# Designing a nanobody against an isochorismatase-like protein

The target is an isochorismatase-like domain-containing protein from Actinomycetes.

Target sequence: MNPSTTALVNVHWQRDIVTREGAFGPFFADEVEGRDAVKHAAQALATAREQGALVVYARAAFRPGYPDLVQNCALYEQVAATQCLQEGSEGAEIIPELAPRTGEPVITHARISAFQGTELDLILRARGITHVLVTGVATNVTVEGTARDAVGLGYRTVLVADACAAADERAHDATLATFGLLGSTLNSTDLADAFTTEEIAE

Starting nanobody, numbered sequentially along the chain: DVQLVESGGGLVQPGGSLRLSCAASESALKLYTMAWYRQGPGEQRELVAVITTRGRPHYADSVKGRFTISRDNAKNMVYLLMSNLRPEDTAVYYCNRALENPWGQGTQVTVSS

Folding the sequences together gives this model.
């Protein structure tokens, strides 16, 4: 992979989603901790920064009063019930362990995929991106939705498997199995080697 | 699909105890994070307790210290032990896989003298 045409897209590393204190913490925090997913995401992030790959964040946030929330599924019903992920709240903030740097785009979205209704594709095209690496939570929801859209838009897509978590291992593994068909997976520790291995057929 | 059947509800006096049971139709319950929810008349359904596949419990603040969630994967059961019950605990209680639809029939808990 060429780092100069590769983007690392970090999905939903937000207090409400990945911490025990957050509104979705009861569902996700145990797997995030048990897989050490924050540490692995930090390793992938450091490697991408060192190699000059594009770093992008995607976070979920809703306007005050939730005019942009659609309660068409259990996930969004839970957002309404807890009044979480409000724009400007501490719960919508990216955790300090994975904090964005100045110049790293932070995409805000209100749907499943980080591409839906956002500037993500515009940013990736402007930077000549051909490869998209995805980290985040949940593996089978926004990670998968974002990765499927990336494949459908013509990007070569890679999941950083140890830097993703779902509510349970079964949900996580189902997404990884799919990405044997649609793209590939790697672990955070292999990313540096993946950047030094050039593809012969460009 | 896993079918879930709630039971163990009833009428109980304030300060009393009940144990709710959630029976799964399939032997794969161990693969899921499981939750208890409740809904009072005219109220939104609220999360009461979660138990993860790793066995870690989580509780709503309103029930912390009084309720205990547990699972028996060998029997495909999830339990909610409710103690020191209060009138405000009166609701239909539902067991489900976390963040999933649809809902079962639930089991009614009524706390009253």
């Amino acid at each position: 992979m060429n780092p100069s045409t590769t983007a690392l897209v970090n999905v939903h590393w937000q207090r409400d989603i990945v911490t025990r204190e957050g509104a979705f913490g009861p569902f996700f925090a145990d797997e995030v901790e048990g897989r050490d997913a924050v540490k692995h995401a930090a390793q992938a992030l450091a490697t991408a920064r060192e190699q000059g790959a594009l770093v992008v964040y995607a976070r979920a946030a809703f306007r005050p009063g939730y005019p942009d929330l659609v309660q068409n599924c259990a996930l969004y019903e839970q957002v309404a019930a807890t009044q979480c992920l409000q724009e400007g709240s501490e719960g919508a903030e990216i955790i300090p362990e994975l904090a964005p740097r100045t110049g790293e785009p932070v995409i805000t979205h209100a749907r499943i995929s980080a591409f839906q209704g956002t500037e993500l594709d515009l940013i990736l095209r402007a930077r000549g991106i051909t490869h998209v690496l995805v980290t985040g939570v949940a593996t089978n929801v926004t990670v998968e939705g974002t990765a499927r859209d990336a494949v459908g838009l013509g990007y070569r897509t890679v999941l950083v498997a140890d830097a993703c978590a779902a509510a349970d291992e079964r949900a996580h593994d189902a997404t990884l199995a799919t990405f044997g068909l649609l793209g590939s997976t790697l672990n955070s520790t292999d990313l540096a080697d993946a950047f030094t291995t050039e593809e012969i057929a460009e | 699909d896993v079918q879930l059947v709630e039971s163990g509800g009833g009428l109980v006096q304030p300060g009393g105890s009940l144990r709710l049971s959630c029976a799964a139709s399939e032997s794969a319950l161990k693969l899921y994070t499981m939750a208890w929810y409740r809904q009072g008349p005219g109220e939104q359904r609220e999360l009461v307790a979660v138990i993860t596949t790793r066995g870690r419990p989580h509780y709503a603040d309103s029930v912390k210290g009084r309720f205990t969630i547990s699972r028996d994967n060998a029997k495909n059961m999830v339990y909610l032990l409710m103690s020191n019950l209060r009138p405000e605990d009166t609701a239909v209680y539902y067991c489900n896989r976390a963040l999933e639809n649809p809902w079962g029939q639930g089991t009614q808990v009524t706390v009253s003298s």

All structures and binding effects here are computed predictions, and none has been measured.

## Trial 1: T33→K, H58→G, A98→P

The binder's T33 hydrogen-bonds with target A167 and D168, while H58 rests on target P26 and A98 on target F27. Would these substitutions compromise the binder's hold?

Result: Yes, the predicted hold is far weaker. No reliable binding position emerges. Three contact points change together, so none can be singled out, and the starting design remains the running best.

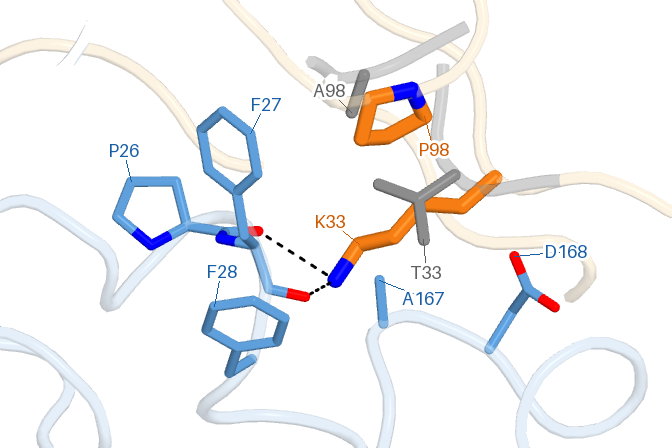
T33→K and A98→P near target P26, F27, F28, A167 and D168, with old side chains gray, new ones orange and target residues blue. Only one of the repeated predictions is pictured each time, with dashes for its possible hydrogen bonds; some don't hold up in repeat predictions, and the text doesn't count them.

## Trial 2: L31→F, Y32→I, L99→Y

In the binder, L31 and Y32 lie against target R170, and L99 nestles among target F24, F27, F28 and Q78. Does this trio tend to improve or spoil binding?

Result: It is predicted to spoil it. F31 keeps the R170 contact, but I32 only grazes target D168 and R170. Y99 trades target F24 and Q78 for L75. Looser packing at either 32 or 99 could be responsible.

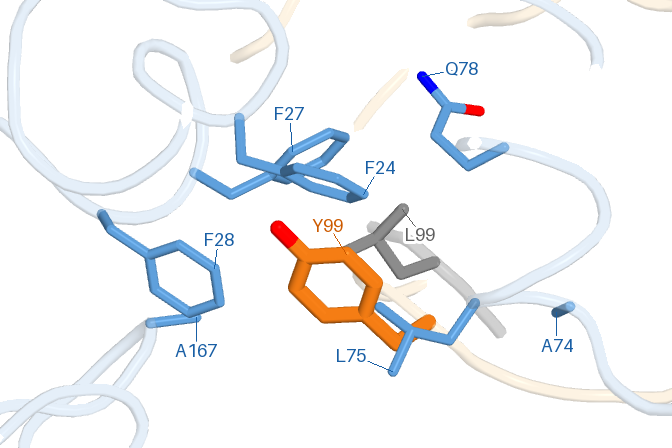
L99→Y among target F24, F27, F28, A74, L75, Q78 and A167.

## Trial 3: T53→S

The binder's T53, in CDR2, only brushes target E31 and D168. In which direction does serine push binding?

Result: Upward, by prediction, and S53 enters the running best. Its contacts are just as faint, so they do not explain the gain. Shedding a methyl group may ease the fit beside the two acids.

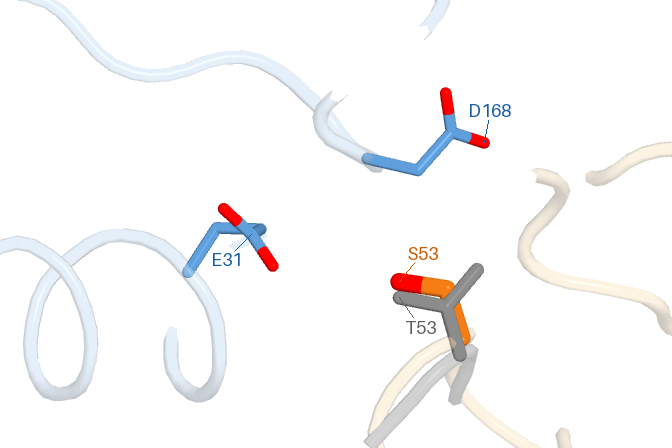
T53→S beside target E31 and D168.

## Trial 4: L31→F

The binder's L31, in CDR1, leans on target R170. Could phenylalanine alone weaken the interaction?

Result: Unlikely; it is expected to strengthen it, and F31 is kept. The partner is still R170, and an aromatic face probably suits arginine's flat, charged end better than leucine does. This also points to Y32→I or L99→Y as the trouble in trial 2.

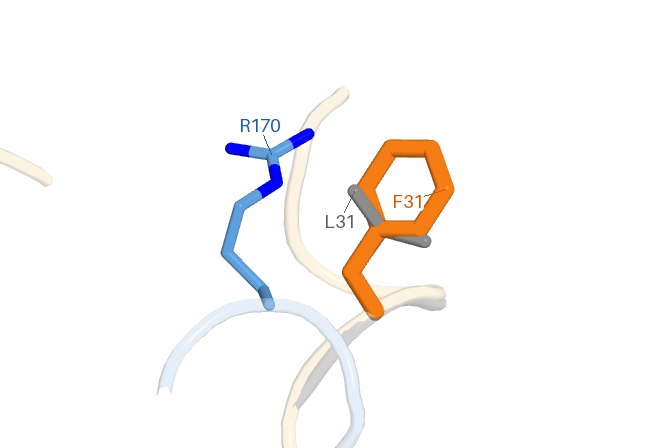
L31→F next to target R170.

## Trial 5: T33→M, R97→M, L99→D

The binder's T33 bonds to target A167 and D168, R97 forms a salt bridge with D168, and L99 sits against the target's phenylalanine cluster. How does binding fare with all three replaced?

Result: Predicted binding is severely impaired, with no dependable placement on the target. Burying aspartate among aromatic rings should be costly, as might losing threonine's hydroxyl, but the effects cannot be separated.

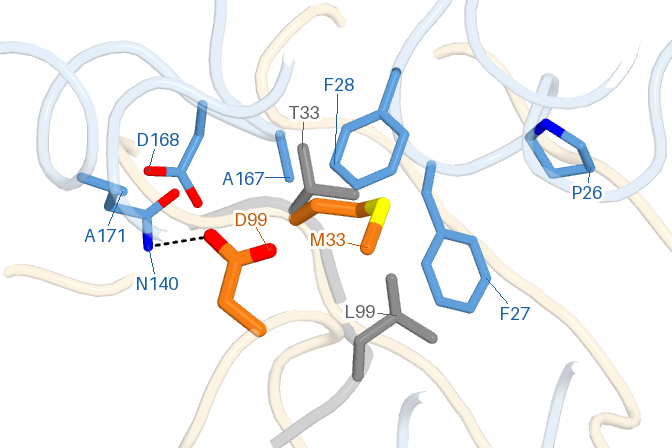
L99→D and T33→M with target P26, F27, F28, N140, A167, D168 and A171.

## Trial 6: S53→G, R54→H, R56→N

The binder's S53 skims target E31 and D168. Its R54 lies along target D30, E31 and G34, pairing with E31's charge, and its R56 bridges to target D30 and E33 while close to R20. Would the complex become more or less stable?

Result: Much less stable in the model. H54 and N56 hydrogen-bond to target E31 and D30 respectively, but their salt bridges vanish, and G53 makes no lasting contact. The binder's T33 gains a bond to D168, while Y32 and R97 lose their partners. Stripping positive charge from beside an acidic helix is a plausible cause.

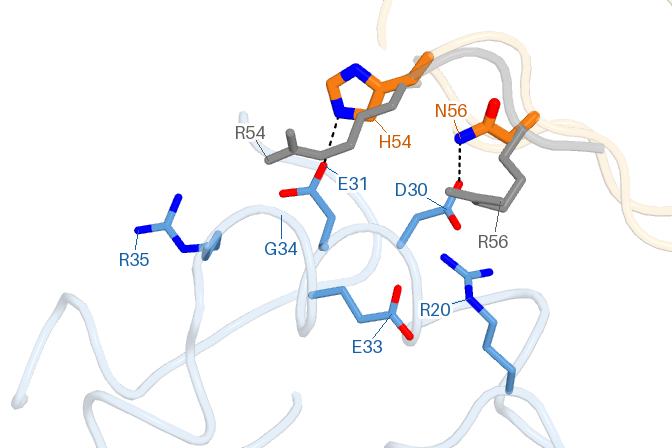
R56→N and R54→H facing target R20, D30, E31, E33, G34 and R35.

## Trial 7: A28→W, F31→H, R54→H

The binder's A28 just reaches target R170, F31 rests against it, and R54 pairs with target E31. Is this set likely to loosen the binder's grip?

Result: Yes, the computed grip is far looser. H31 keeps R170 and adds a hydrogen bond, but W28 finds no steady partner and H54 hardly reaches target D30 and E31. The binder's Y32 and R97 lose their contacts, and L99 loses target F28. R54→H, shared with trial 6, is a suspect, though it never appears alone.

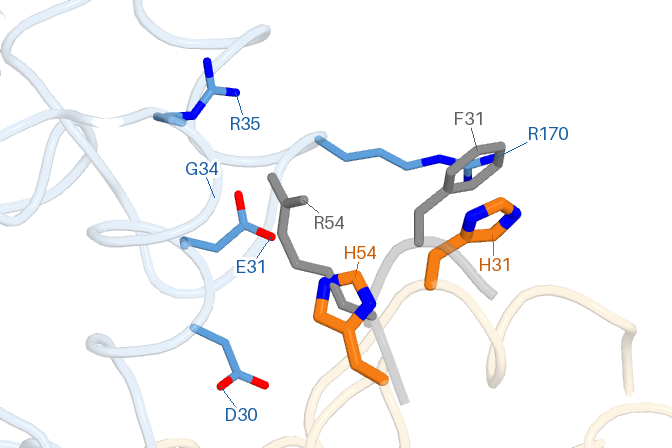
R54→H and F31→H with target D30, E31, G34, R35 and R170.

## Trial 8: A28→E, K30→R, H58→Y

The binder's A28 grazes target R170, K30 has no regular partner, and H58 sits on target P26. Do these substitutions help or harm binding?

Result: They are predicted to help, and all three join the running best. Y58 stays on P26 and adds a hydrogen bond to target R20, while the binder's E28 and R30 make no steady contact. The new bond is the visible difference, but that does not establish it as the cause.

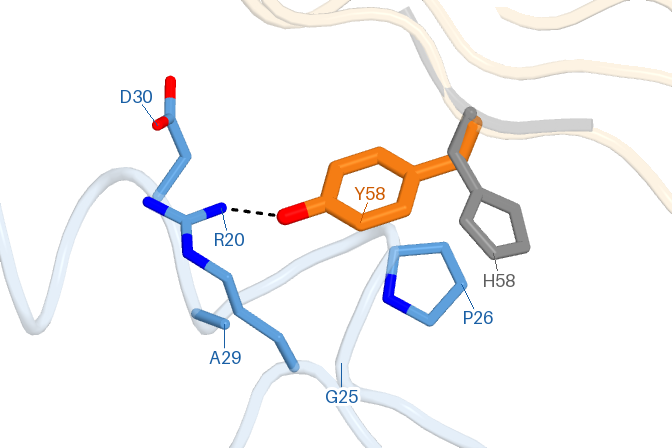
H58→Y near target R20, G25, P26, A29 and D30.

## Trial 9: M34→V

The binder's M34 has no consistent contact with the target. Which way does valine move binding?

Result: Nowhere; predicted binding stays put, and M34 is retained. V34 is equally uninvolved, which probably explains why the swap matters so little.

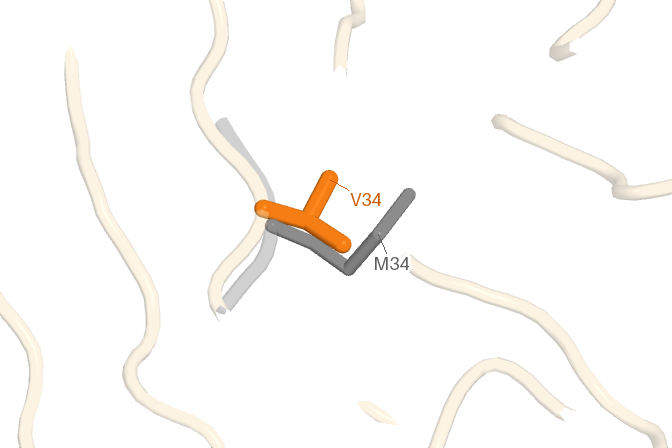
M34→V, with no target residue close enough to draw.

## Trial 10: N101→E

The binder's N101, in CDR3, lightly touches target A74. Might glutamate weaken the interaction?

Result: Unlikely; it is expected to stay similar, so N101 stays. E101 settles against A74 and hydrogen-bonds to its backbone, but also approaches target E77. Repulsion between the acids may cancel the benefit.

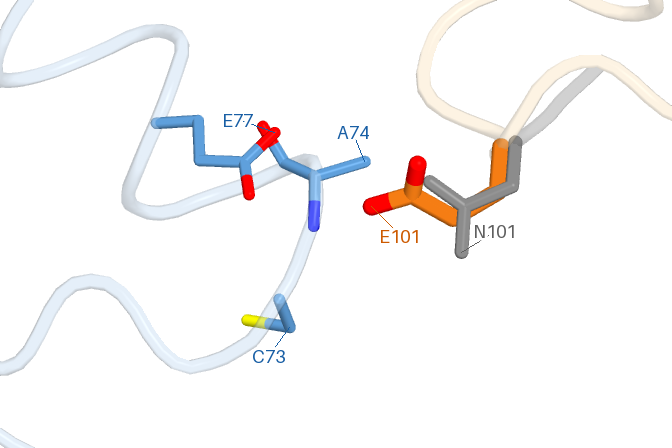
N101→E beside target C73, A74 and E77.

## Trial 11: F31→Y

The binder's F31 lies against target R170. What is the binding outcome of adding a hydroxyl to its ring?

Result: Essentially unchanged binding is predicted, and F31 remains. Y31 makes the same contact, suggesting that the ring is what counts. Elsewhere, the binder's Y58 loses its bond to target R20 at no evident cost.

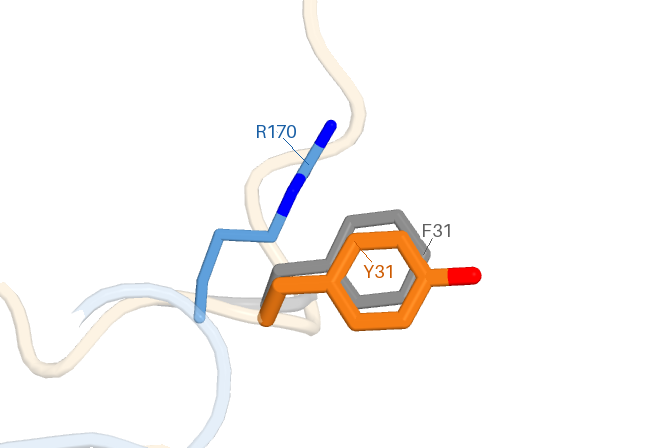
F31→Y against target R170.

## Trial 12: A98→L

The binder's A98 sits against target F27. With leucine there, would the complex be more or less stable?

Result: Less stable, as modelled. L98 still meets F27, but the binder's L47 and V50 both lose it, and L99 gives up target F24 for A74. The larger side chain seems to crowd its neighbours off a shared surface.

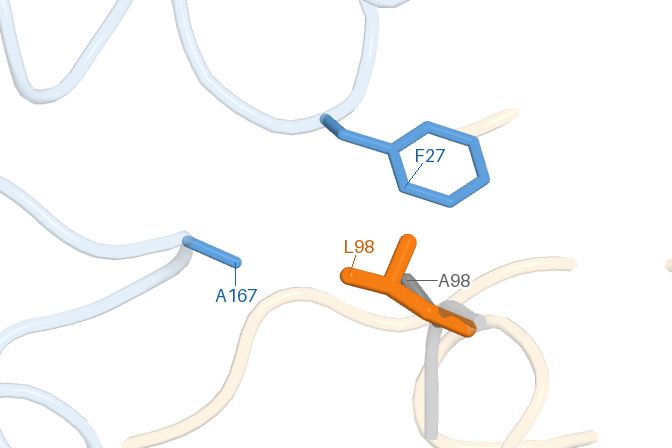
A98→L with target F27 and A167.

## Trial 13: R97→F

The binder's R97 makes a salt bridge with target D168. Would phenylalanine compromise the hold?

Result: Unlikely; the predicted hold is about the same, and the running best keeps R97. F97 has no stable contact, while the binder's T33 now presses on target A167 and N101 bonds to target A74's backbone. Either these compensate or the salt bridge adds little.

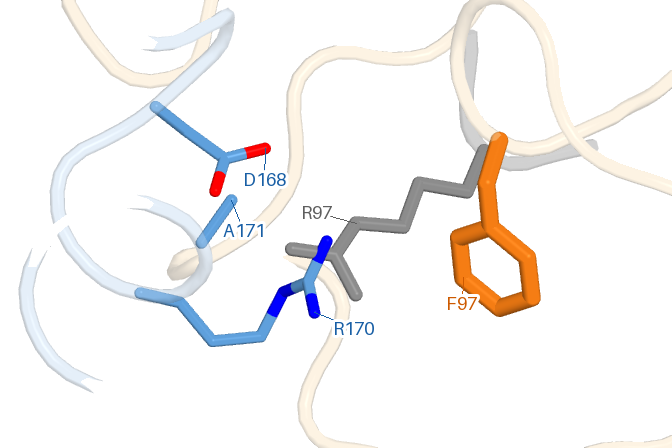
R97→F near target D168, R170 and A171.

## Trial 14: Y58→D

The binder's Y58 covers target P26 and hydrogen-bonds to target R20. Does aspartate tend to improve or spoil binding?

Result: The prediction suggests neither, so Y58 stays. D58 keeps P26 and drops the R20 bond. Neither the ring nor that bond appears essential, which cautions against crediting tyrosine alone for trial 8.

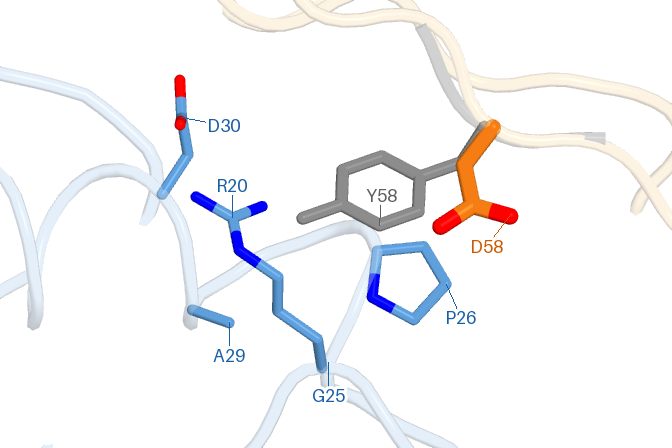
Y58→D near target R20, G25, P26, A29 and D30.

## Trial 15: S53→H, R56→S, A98→L

The binder's S53 brushes target E31 and D168, R56 lies against target R20 and D30, and A98 meets target F27. Where do these substitutions push binding?

Result: Sharply downward in the prediction. H53 presses on both of its acids and bonds to E31, S56 bonds to D30, and L98 keeps F27. The binder's L47 and V50 again lose F27, V50 also loses target P26, and L99 picks up target A74. This echoes trial 12, and the larger drop suggests an added cost at 53 or 56.

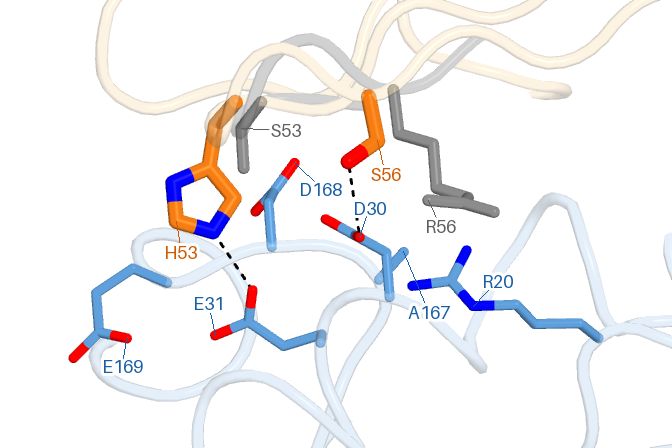
S53→H and R56→S with target R20, D30, E31, A167, D168 and E169.

## Trial 16: S53→K

The binder's S53 sits at the edge of contact with two target acids, E31 and D168. Could lysine weaken the interaction?

Result: Yes, it is expected to weaken it greatly. K53 forms a salt bridge with E31, but the binder's T33 loses its hydrogen bonds to target A167 and D168, and Y32 leaves target R170. A long side chain here probably pries CDR1 away, costing more than the charge pair returns.

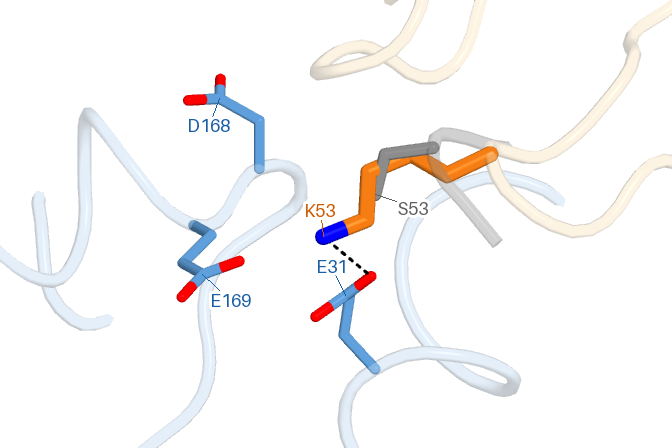
S53→K beside target E31, D168 and E169.

## Trial 17: F31→I, R54→T, Y58→D

The binder's F31 contacts target R170, R54 spans target D30, E31 and G34, and Y58 engages target R20 and P26. How does binding respond to this combination?

Result: Computed binding is badly impaired. I31 keeps R170 and D58 keeps P26, but T54 offers only a hydrogen bond to D30. The binder's R97 loses its salt bridge, though E100 gains one with R170 and L47 reaches P26. Since Y58→D alone is neutral, suspicion falls on the lost ring at 31 or arginine at 54.

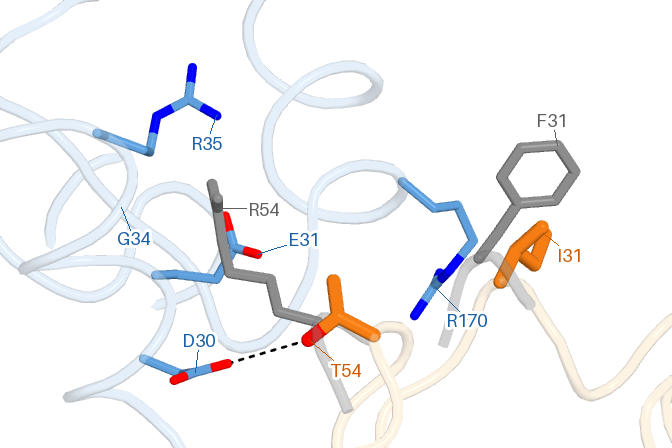
R54→T and F31→I with target D30, E31, G34, R35 and R170.

## Trial 18: A98→G, L99→F, E100→M

The binder's A98 rests on target F27, L99 nestles among target F24, F27, F28 and Q78, and E100 skims target A74. Would the complex be more or less stable?

Result: About equally stable in the model, so the running best stands. G98 only grazes F27, F99 exchanges target F28 for L75, and M100 still skims A74. The binder's T33 and Y58 lose their bonds to target D168 and R20 respectively. Phenylalanine may preserve enough hydrophobic packing, although offsetting effects are possible.

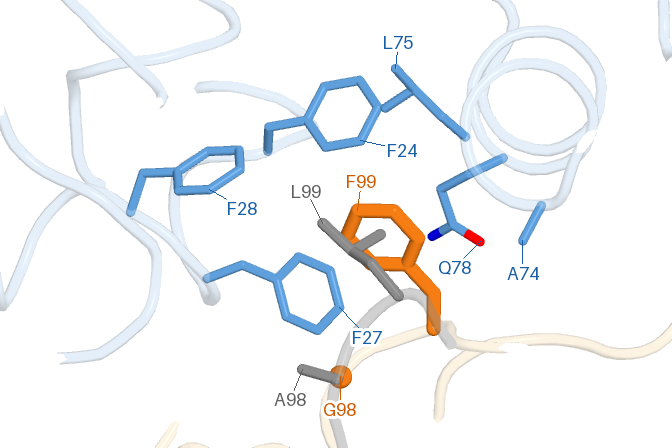
L99→F and A98→G among target F24, F27, F28, A74, L75 and Q78.

## The best design

The overall best comes from trial 8 and carries A28→E, K30→R, L31→F, T53→S and H58→Y. Its predicted binding is far better than at the start, and its interface is modelled with confidence.

Final sequence: DVQLVESGGGLVQPGGSLRLSCAASESELRFYTMAWYRQGPGEQRELVAVITSRGRPYYADSVKGRFTISRDNAKNMVYLLMSNLRPEDTAVYYCNRALENPWGQGTQVTVSS

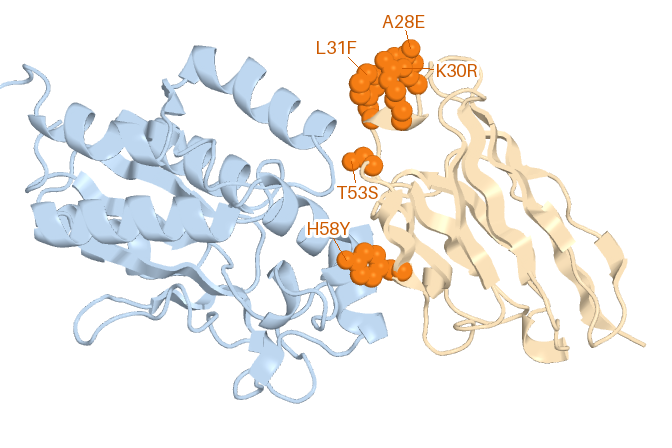
The final complex, with the target pale blue, the binder pale orange and side chains that differ from the start as orange spheres.

## What this target wants

The predictions favor a hydrophobic fit around target F27, shared by the binder's L47, V50, A98 and L99. Position 98 does best small, and 99 suits leucine or perhaps phenylalanine. Tyrosine and aspartate at 99 appear only in combinations that fare worse.

At target R170, they favor phenylalanine or tyrosine at binder position 31, alongside Y32. The binder's T33 anchors the target's A167–D168 loop and seems worth keeping, though it is never changed alone.

Along the acidic helix bearing target D30 and E31, they favor keeping the binder's T52, R54 and R56, with serine at 53. Every design lacking either arginine is predicted to bind far worse, always with other substitutions present.

Binder positions 34, 58, 97 and 101 tolerate the single substitutions tried. The main thing to avoid is bulk at 53 or 98, where the modelled side chain makes a contact of its own while its neighbours lose theirs.